# Nanobody substitutions at the surface of a KEOPS Pcc1-like subunit

The binder covers an exposed β-strand of the target and the face of the helix beside it. The strand offers backbone hydrogen bonds, while the helix presents hydrophobic side chains flanked by charged ones. The target is the KEOPS complex Pcc1-like subunit from Methanomicrobiales, and the binder is a 126-residue nanobody. All structures and binding outcomes described here come from computational prediction, and none has been measured.

Target sequence: MSLISGKITTYHRNAECVAKAIASDNLKSMQTNSKGNTVITEIKGNKLRSIIASVDDYLMNLSISEDVCSYISEK

Starting nanobody: DVQLVESGGGLVQAGGSLRVSCAASGRLSSNYVMGWFRQAPGKEREFVAAILLGIDVTYYADSVKGRFTISRDSAKNTVYLQMNSLKPEDTAVYYCAAFPGGREAPLYDSEDDYYWGQGTQVTVSS

Here is the predicted structure of the unmutated complex.
């Protein structure tokens, strides 16, 4: 079987803001949702290293989204 | 250099459970992925499951998703694979591997760049 699933779970003070911000940058293979203080993103693909590289790009974008959402929340 | 040591393999009846462990010696940065591949006789080695050492990111082959759970001990360089609802098709040598995460994917999965354990046999009898 060649299909592989990745799951990223991260914690944020304003998870809803972060999930909304990151969703516009996500690849079509990614699905992002929030619940409570948690952001969960799932990705599917058939090549492990491609998924890992996509997850790395997602994590960089997530850091940016967290910064934006932290600024908004602090006001 | 990093050395990986697997343990916990064995013989189990179909429907049973096993937990395999992989301990890493040496330095692995938090951007490394550790995980499991398996190889049955006459078949190519296939990916099973992996976890990123720094944050909660897990990867599973569809064939094991829902039955296998990968985890790590945050105090140790140790990764666990809890294998439940085992089937005869899960019979294989299970290899621990470690490699950098966050890399551009090569044109092929170059296993020469991975750290590999020696493997542990898992046998599931019908």
């Amino acid at each position: 079987m060649s299909l592989i699933s990745g799951k990223i779970t991260t914690y944020h003070r304003n998870a809803e803001c972060v999930a909304k911000a990151i969703a516009s940058d996500n690849l079509k293979s990614m699905q992002t949702n929030s619940k409570g203080n948690t952001v969960i993103t799932e990705i599917k693909g058939n090549k492990l290293r491609s998924i890992i590289a996509s997850v790395d790009d997602y994590l960089m974008n997530l850091s940016i989204s967290e910064d934006v959402c932290s600024y908004i929340s602090e006001k | 250099d990093v050395q990986l040591v697997e343990s916990g393999g064995g013989l189990v009846q179909a429907g049973g459970s096993l937990r395999v462990s992989c301990a890493a010696s040496g330095r692995l940065s938090s951007n490394y992925v550790m995980g499991w591949f398996r190889q049955a006789p006459g078949k190519e080695r296939e990916f099973v499951a992996a976890i990123l050492l720094g944050i909660d990111v897990t990867y599973y082959a569809d064939s094991v998703k829902g039955r296998f759970t990968i985890s790590r001990d945050s105090a140790k360089n140790t990764v666990y694979l809890q294998m439940n609802s085992l089937k005869p098709e899960d019979t294989a040598v299970y290899y621990c591997a470690a490699f950098p995460g966050g890399r551009e994917a090569p044109l092929y999965d170059s296993e020469d760049d991975y750290y590999w354990g020696q493997g542990t046999q898992v046998t599931v009898s019908s």

Residues are numbered sequentially along each chain, without an antibody numbering scheme. In the starting design, binder Asp56, Thr58, Tyr60 and Asp62, in CDR2 and the framework after it, form backbone hydrogen bonds with target Thr9, Lys7, Ser5 and Leu3, respectively. Binder Phe47, Ile55, Val57, Tyr59 and Phe99 meet the hydrophobic surface, and CDR3 reaches target Arg49. Substitutions always refer to the binder, and each trial starts from the best design so far.

Trial 1. Gly102Tyr gives a large decrease in predicted binding. The CDR3 glycine lies in light contact with target Ile52 and Asp56, whereas the variant has no reliable bound structure. A plausible inference is that the loop passes too close to the helix to admit an aromatic ring, or needs a backbone shape that glycine adopts most easily.

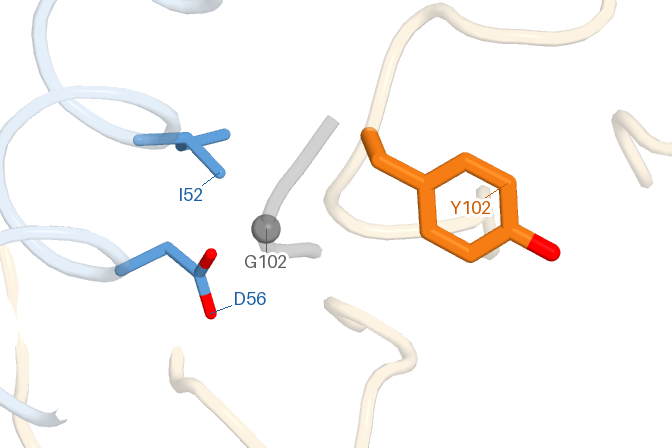
Gly102Tyr near target Ile52 and Asp56, with the old side chain in gray, the new one in orange and target residues in blue. In every panel, a dashed line is a polar contact in that particular model; the text goes by what most predictions agree on, which may be fewer bonds.

Trial 2. Tyr59Asn/Arg103Met strongly disfavors binding in the model. Tyr59, in CDR2, rests against target Leu48, Ile51, Ile52 and Val55, and Arg103, in CDR3, grazes target Ala53. The variant cannot be placed on the target with confidence. A small polar amide is probably a poor cover for this hydrophobic patch, although the loss of the arginine may also contribute.

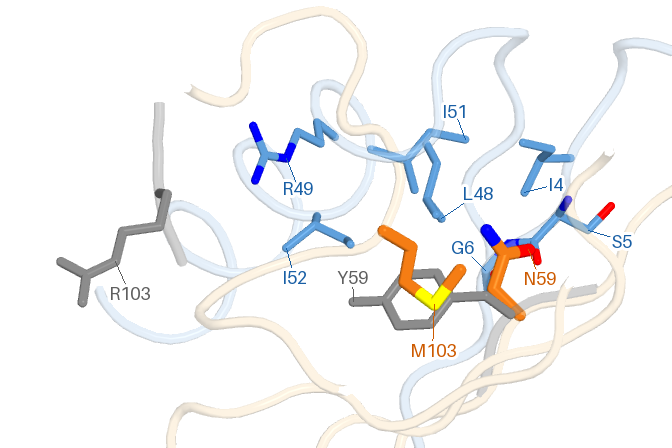
Tyr59Asn/Arg103Met, with target residues including Leu48, Arg49, Ile51 and Ile52.

Trial 3. Relative to the best design so far, Glu104Tyr makes the predicted interaction much weaker. Glu104, in CDR3, has no persistent contact with the target, yet replacing it leaves the binding arrangement uncertain. The contacts do not explain this result.

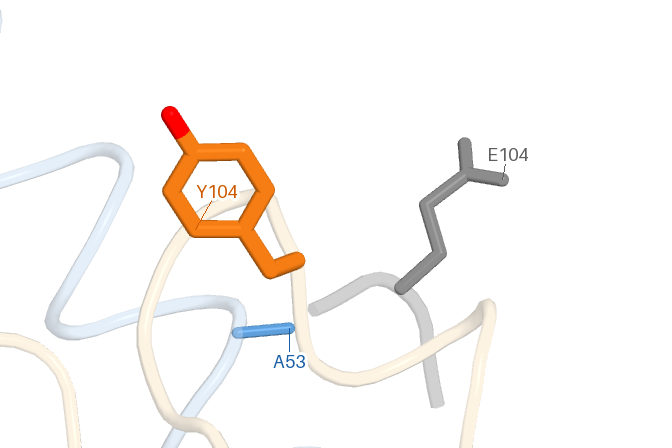
Glu104Tyr shown with target Ala53.

Trial 4. With Pro106Gly, the nanobody is expected to bind about as before. The CDR3 proline brushes target Arg49, and the glycine makes no lasting contact. Nearby, binder Tyr108 and Ser110 gain backbone hydrogen bonds to that arginine. The new bonds may offset the cost of a more flexible loop, and the substitution is not retained.

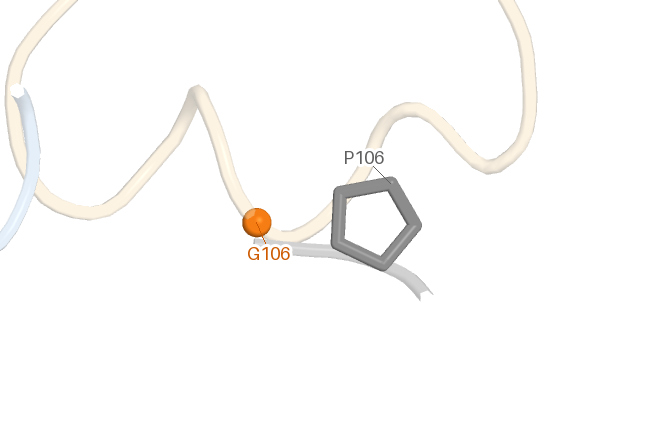
Close-up of Pro106Gly, with no target residue near enough to be drawn.

Trial 5. For Pro106Thr/Tyr108Ser, the computed change in binding is an increase. Both original CDR3 residues make only glancing contact with target Arg49. Thr106 now packs against it, Ser108 has no steady contact, and binder Ala105 gains packing on target Ile52. The loop appears to sit more closely on the helix, though neither substitution can be credited alone. Both are carried forward.

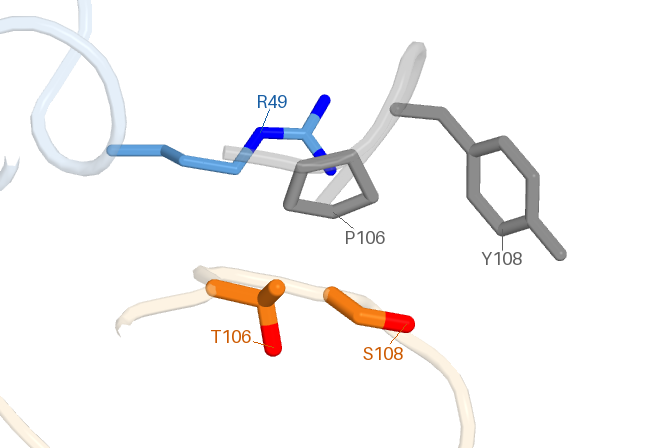
Pro106Thr/Tyr108Ser beside target Arg49.

Trial 6. Tyr59Ala/Gly102Asp disfavors predicted binding. Where the tyrosine covers four hydrophobic helix residues, alanine only skims target Ile4, Ser5, Gly6 and Leu48. Asp102 loses the light contacts of the glycine. Binder Val33 and Ala50 gain packing on the helix and binder Asp62 gains a hydrogen bond to target Ser5, but binder Lys65 loses its bond to that serine and Ala105 leaves target Ile52. An underfilled hydrophobic patch and a new negative charge near target Asp56 are both possible causes. The pair is discarded.

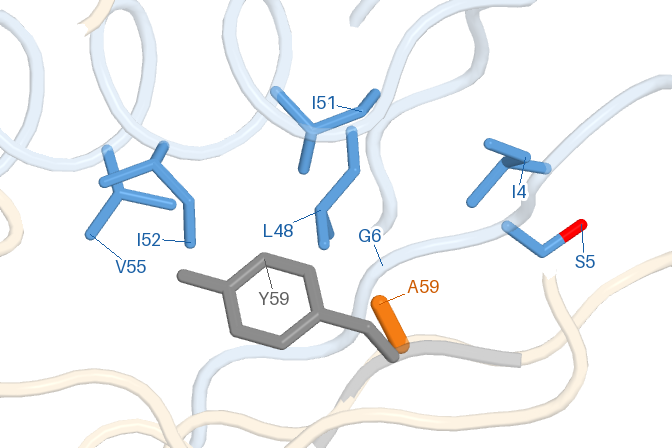
Tyr59Ala with target Ile4, Ser5, Gly6, Leu48, Ile51, Ile52 and Val55.

Trial 7. Compared with the best design so far, Val57Ile/Thr58Tyr weakens the modelled interaction. Locally, these CDR2 changes look harmless: Ile57 adds target Val55 to the valine's contact with target Ile8, and Tyr58 keeps the backbone bond to target Lys7. Binder Tyr59 and Asp62 also gain contacts with the strand. However, binder Asp56 loses both its backbone bond and its packing with target Thr9, and binder Ile55 separates from target Leu59. The added bulk may lift the tip of CDR2 off the target, and neither change is kept.

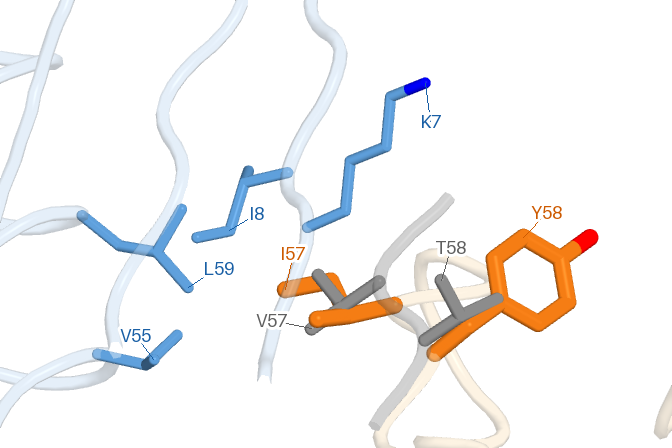
Val57Ile/Thr58Tyr near target Lys7, Ile8, Val55 and Leu59.

Trial 8. Carrying Leu52Asn/Ser110Asn, the nanobody is predicted to bind less readily. Position 52, in CDR2, has no regular target contact with either side chain, and position 110, in CDR3, gains only a marginal one with target Arg49. These contacts do not account for the decline. The leucine may support the binder's own loop structure, but the paired change cannot establish that.

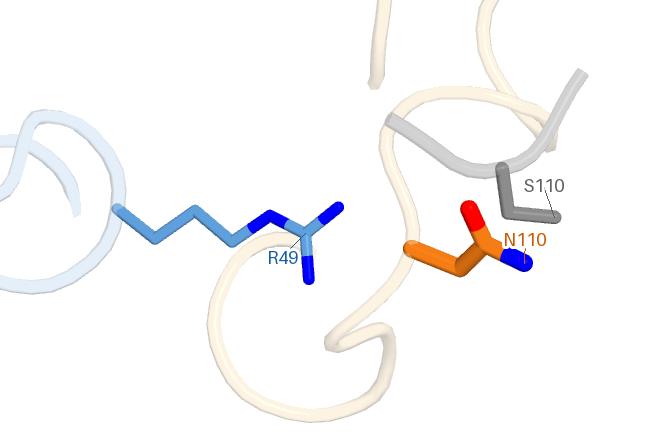
Ser110Asn beside target Arg49.

Trial 9. Gly101Trp/Leu107Glu produces a large drop in computed binding. In CDR3, Gly101 lightly touches target Ile52, while Leu107 has no consistent contact. No dependable complex is obtained for the variant. Tryptophan may be too large for a site so near the helix, although an effect of the new glutamate cannot be excluded.

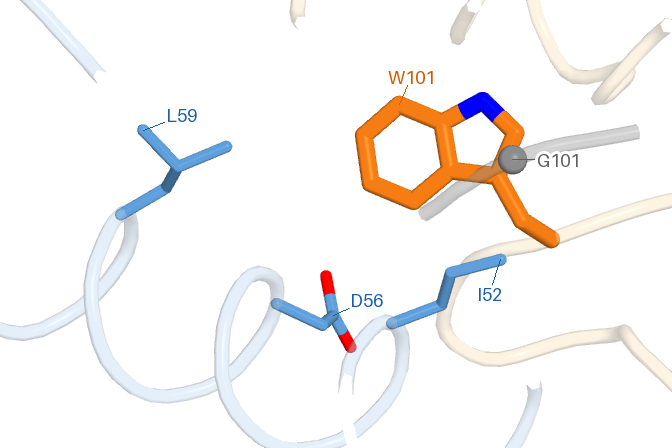
Gly101Trp with target Ile52, Asp56 and Leu59.

Trial 10. Gly102Tyr/Ala105Gln, within CDR3, is strongly unfavorable to predicted binding. Gly102 lies near target Ile52 and Asp56, and Ala105 packs on the same isoleucine. With both enlarged, the binder has no well-defined position on the target. Gly102Tyr alone has the same effect in trial 1, so this result says little about glutamine at position 105.

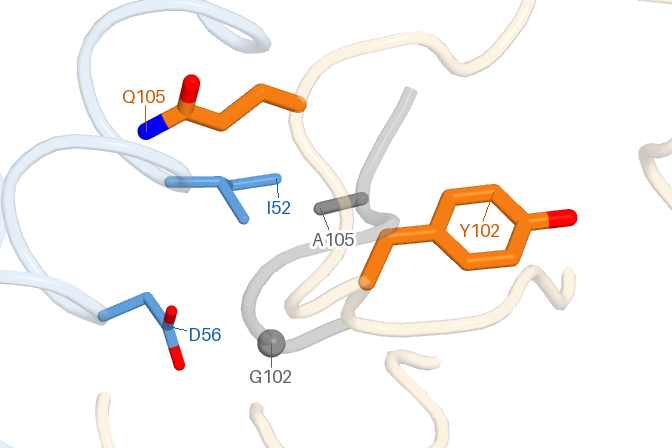
Gly102Tyr/Ala105Gln near target Ile52 and Asp56.

Trial 11. Against the best design so far, Ile55Phe strengthens the predicted interaction. This CDR2 position packs on target Leu59 both before and after the change, and no contacts are gained or lost elsewhere. The broader aromatic side chain probably covers the leucine more fully. As a single substitution, Phe55 can be credited with the gain, and it is carried forward.

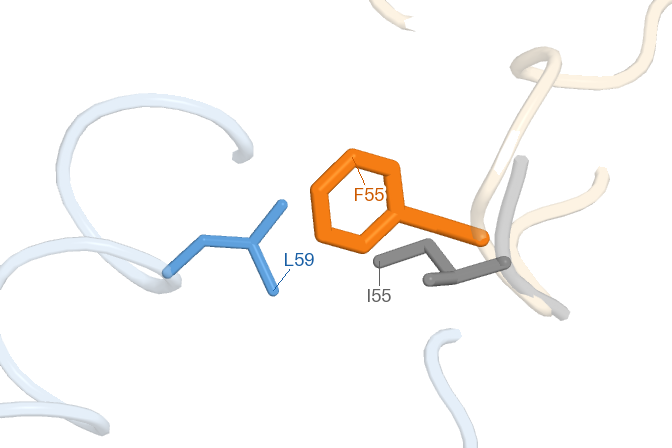
Ile55Phe next to target Leu59.

Trial 12. With Asp56His, the nanobody is expected to bind less readily. The histidine in CDR2 preserves both the backbone hydrogen bond and the packing that aspartate makes with target Thr9, so the contacts leave the loss unexplained. The short acidic side chain may better suit the local turn or its electrostatic surroundings. Aspartate stays in the design.

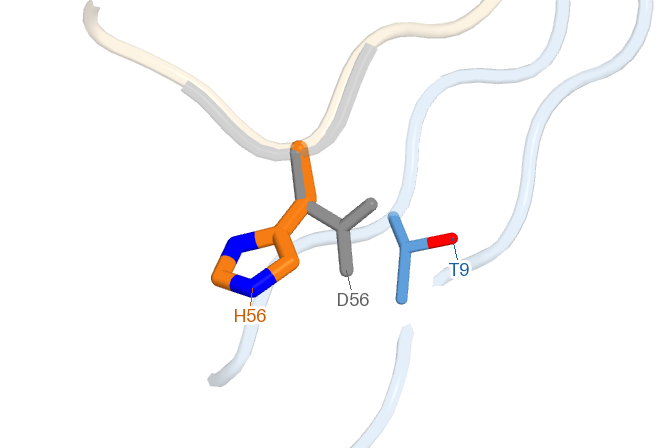
Asp56His next to target Thr9.

Trial 13. Pro100Trp/Thr106Ala brings an increase in modelled binding. The direct contacts of these CDR3 residues are light: Trp100 grazes target Ile52, where proline has no stable contact, and Ala106 adds target Ser50 to the threonine's faint contacts with target Arg49 and Ala53. More changes elsewhere. Binder Arg103 now packs on target Asp56 and forms a salt bridge with it, and binder Ser110 gains a backbone bond to target Arg49. Binder Tyr59 loses its packing on target Leu48, and Ala105 loses target Ile52. The benefit may come from a repositioned loop that pairs opposite charges. Both substitutions are retained, with their separate contributions unresolved.

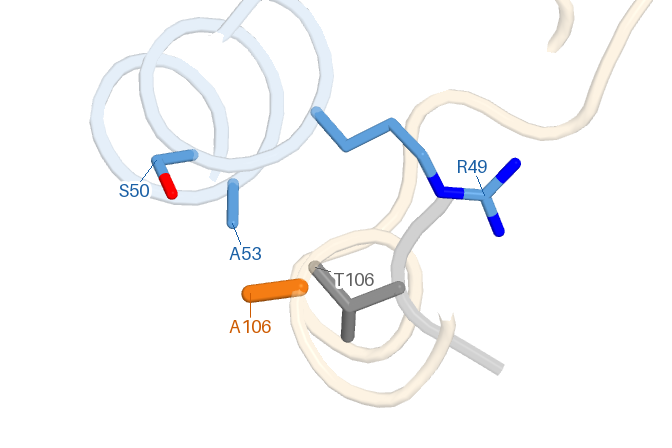
Thr106Ala with target Arg49, Ser50 and Ala53.

Trial 14. Thr58Asn/Tyr59His, in CDR2, markedly disfavors computed binding. Thr58 bonds through its backbone to target Lys7, and Tyr59 packs on target Ile51, Ile52 and Val55. The variant yields no trustworthy bound structure. Asparagine favors a β-strand less than threonine does, and histidine is more polar than tyrosine, so either could disturb this central segment.

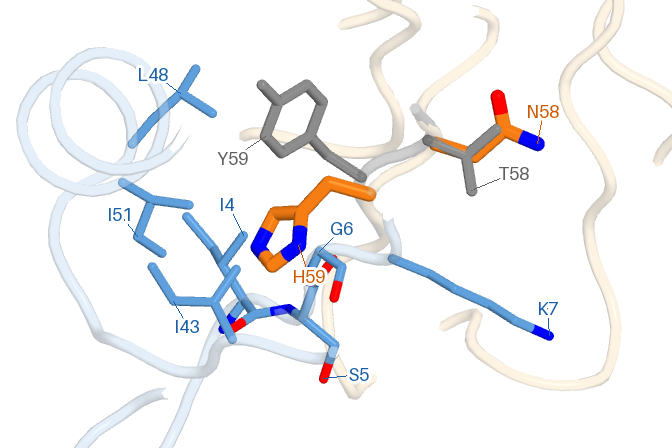
Thr58Asn/Tyr59His with target residues including Ser5, Gly6, Lys7, Leu48 and Ile51.

Trial 15. Relative to the best design so far, Asp56Ser/Ala106Leu makes the predicted interaction far weaker. In CDR2, Ser56 lacks the aspartate's backbone bond and packing with target Thr9, and only brushes target Lys7, Ile8 and Thr9. In CDR3, Leu106 packs on target Ala53 but gives up the alanine's light contacts with target Arg49 and Ser50. The strand pairing apparently frays at its end, whether because of the serine itself or because the leucine shifts the binder.

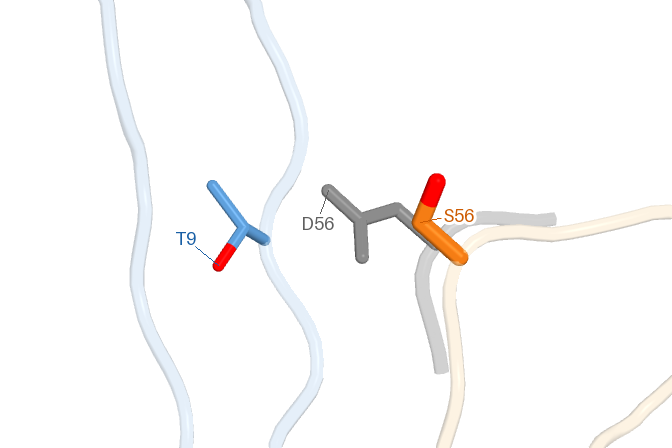
Asp56Ser next to target Thr9.

Trial 16. With Val33Tyr/Tyr59Leu, the nanobody is predicted to bind more readily. In CDR1, Tyr33 packs on target Ile52, which the valine only grazes. In CDR2, Leu59 keeps the tyrosine's packing on target Ile51 but not on target Ile52 or Val55. Binder Arg103 gains packing on target Ala53 and binder Ala105 returns to target Ile52, while binder Lys65 loses its hydrogen bond to target Ser5. The two new side chains seem to share the hydrophobic patch, with leucine keeping position 59 nonpolar and Tyr33 covering part of what it leaves open. Neither is tested alone, and both are kept.

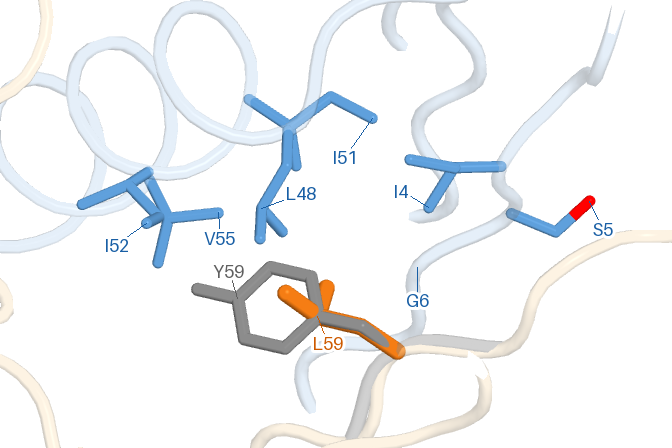
Tyr59Leu with target residues including Leu48, Ile51, Ile52 and Val55.

The design from trial 16 is the best overall. It carries Val33Tyr/Ile55Phe/Tyr59Leu/Pro100Trp/Pro106Ala/Tyr108Ser, has a confidently modelled interface, and is predicted to bind far better than the starting nanobody.

Final nanobody: DVQLVESGGGLVQAGGSLRVSCAASGRLSSNYYMGWFRQAPGKEREFVAAILLGFDVTLYADSVKGRFTISRDSAKNTVYLQMNSLKPEDTAVYYCAAFWGGREAALSDSEDDYYWGQGTQVTVSS

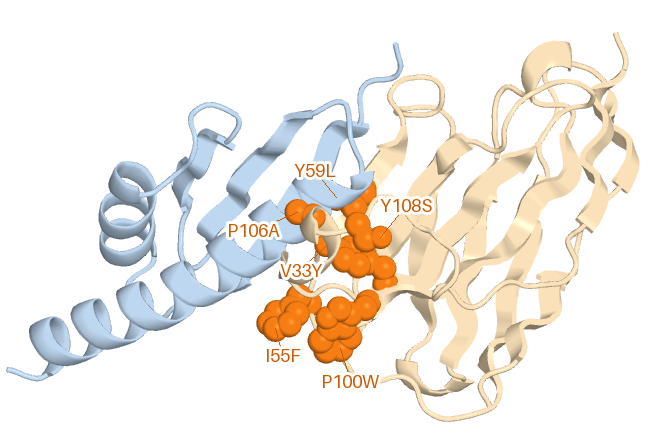
The final complex, with the target in pale blue, the binder in pale orange and the side chains that differ from the start as orange spheres.

On this target, the predictions favor a binder that pairs with the exposed strand while covering the adjacent helix. Binder positions 56, 58, 60 and 62 supply the backbone bonds to target Thr9, Lys7, Ser5 and Leu3. Aspartate is preferred at 56, and no variant that replaces Val57 or Thr58 improves the design.

The hydrophobic surface calls for nonpolar or aromatic side chains. Binder Phe37, Phe47 and Phe99 surround target Leu48, and binder Tyr33, Phe99 and Ala105 cover target Ile52. Binder Val57 meets target Ile8 and Val55, and phenylalanine at binder position 55 is favored over isoleucine against target Leu59. Binder position 59 suits tyrosine, or leucine together with Tyr33, over target Ile51.

The charged residues of the helix are met by CDR3. In the final model, binder Arg103 forms salt bridges with target Asp56 and Asp57, while binder Ala105, Ser108 and Ser110 make backbone hydrogen bonds to target Arg49. The predictions favor keeping the glycines at 101 and 102 and the glutamate at 104, with a small residue at 106. They argue most directly against tyrosine at 102 or 104 and histidine at 56. With less certainty, since these changes are tested only in pairs, they also argue against tryptophan at 101, leucine at 106, serine at 56, and asparagine, histidine or alanine at 59.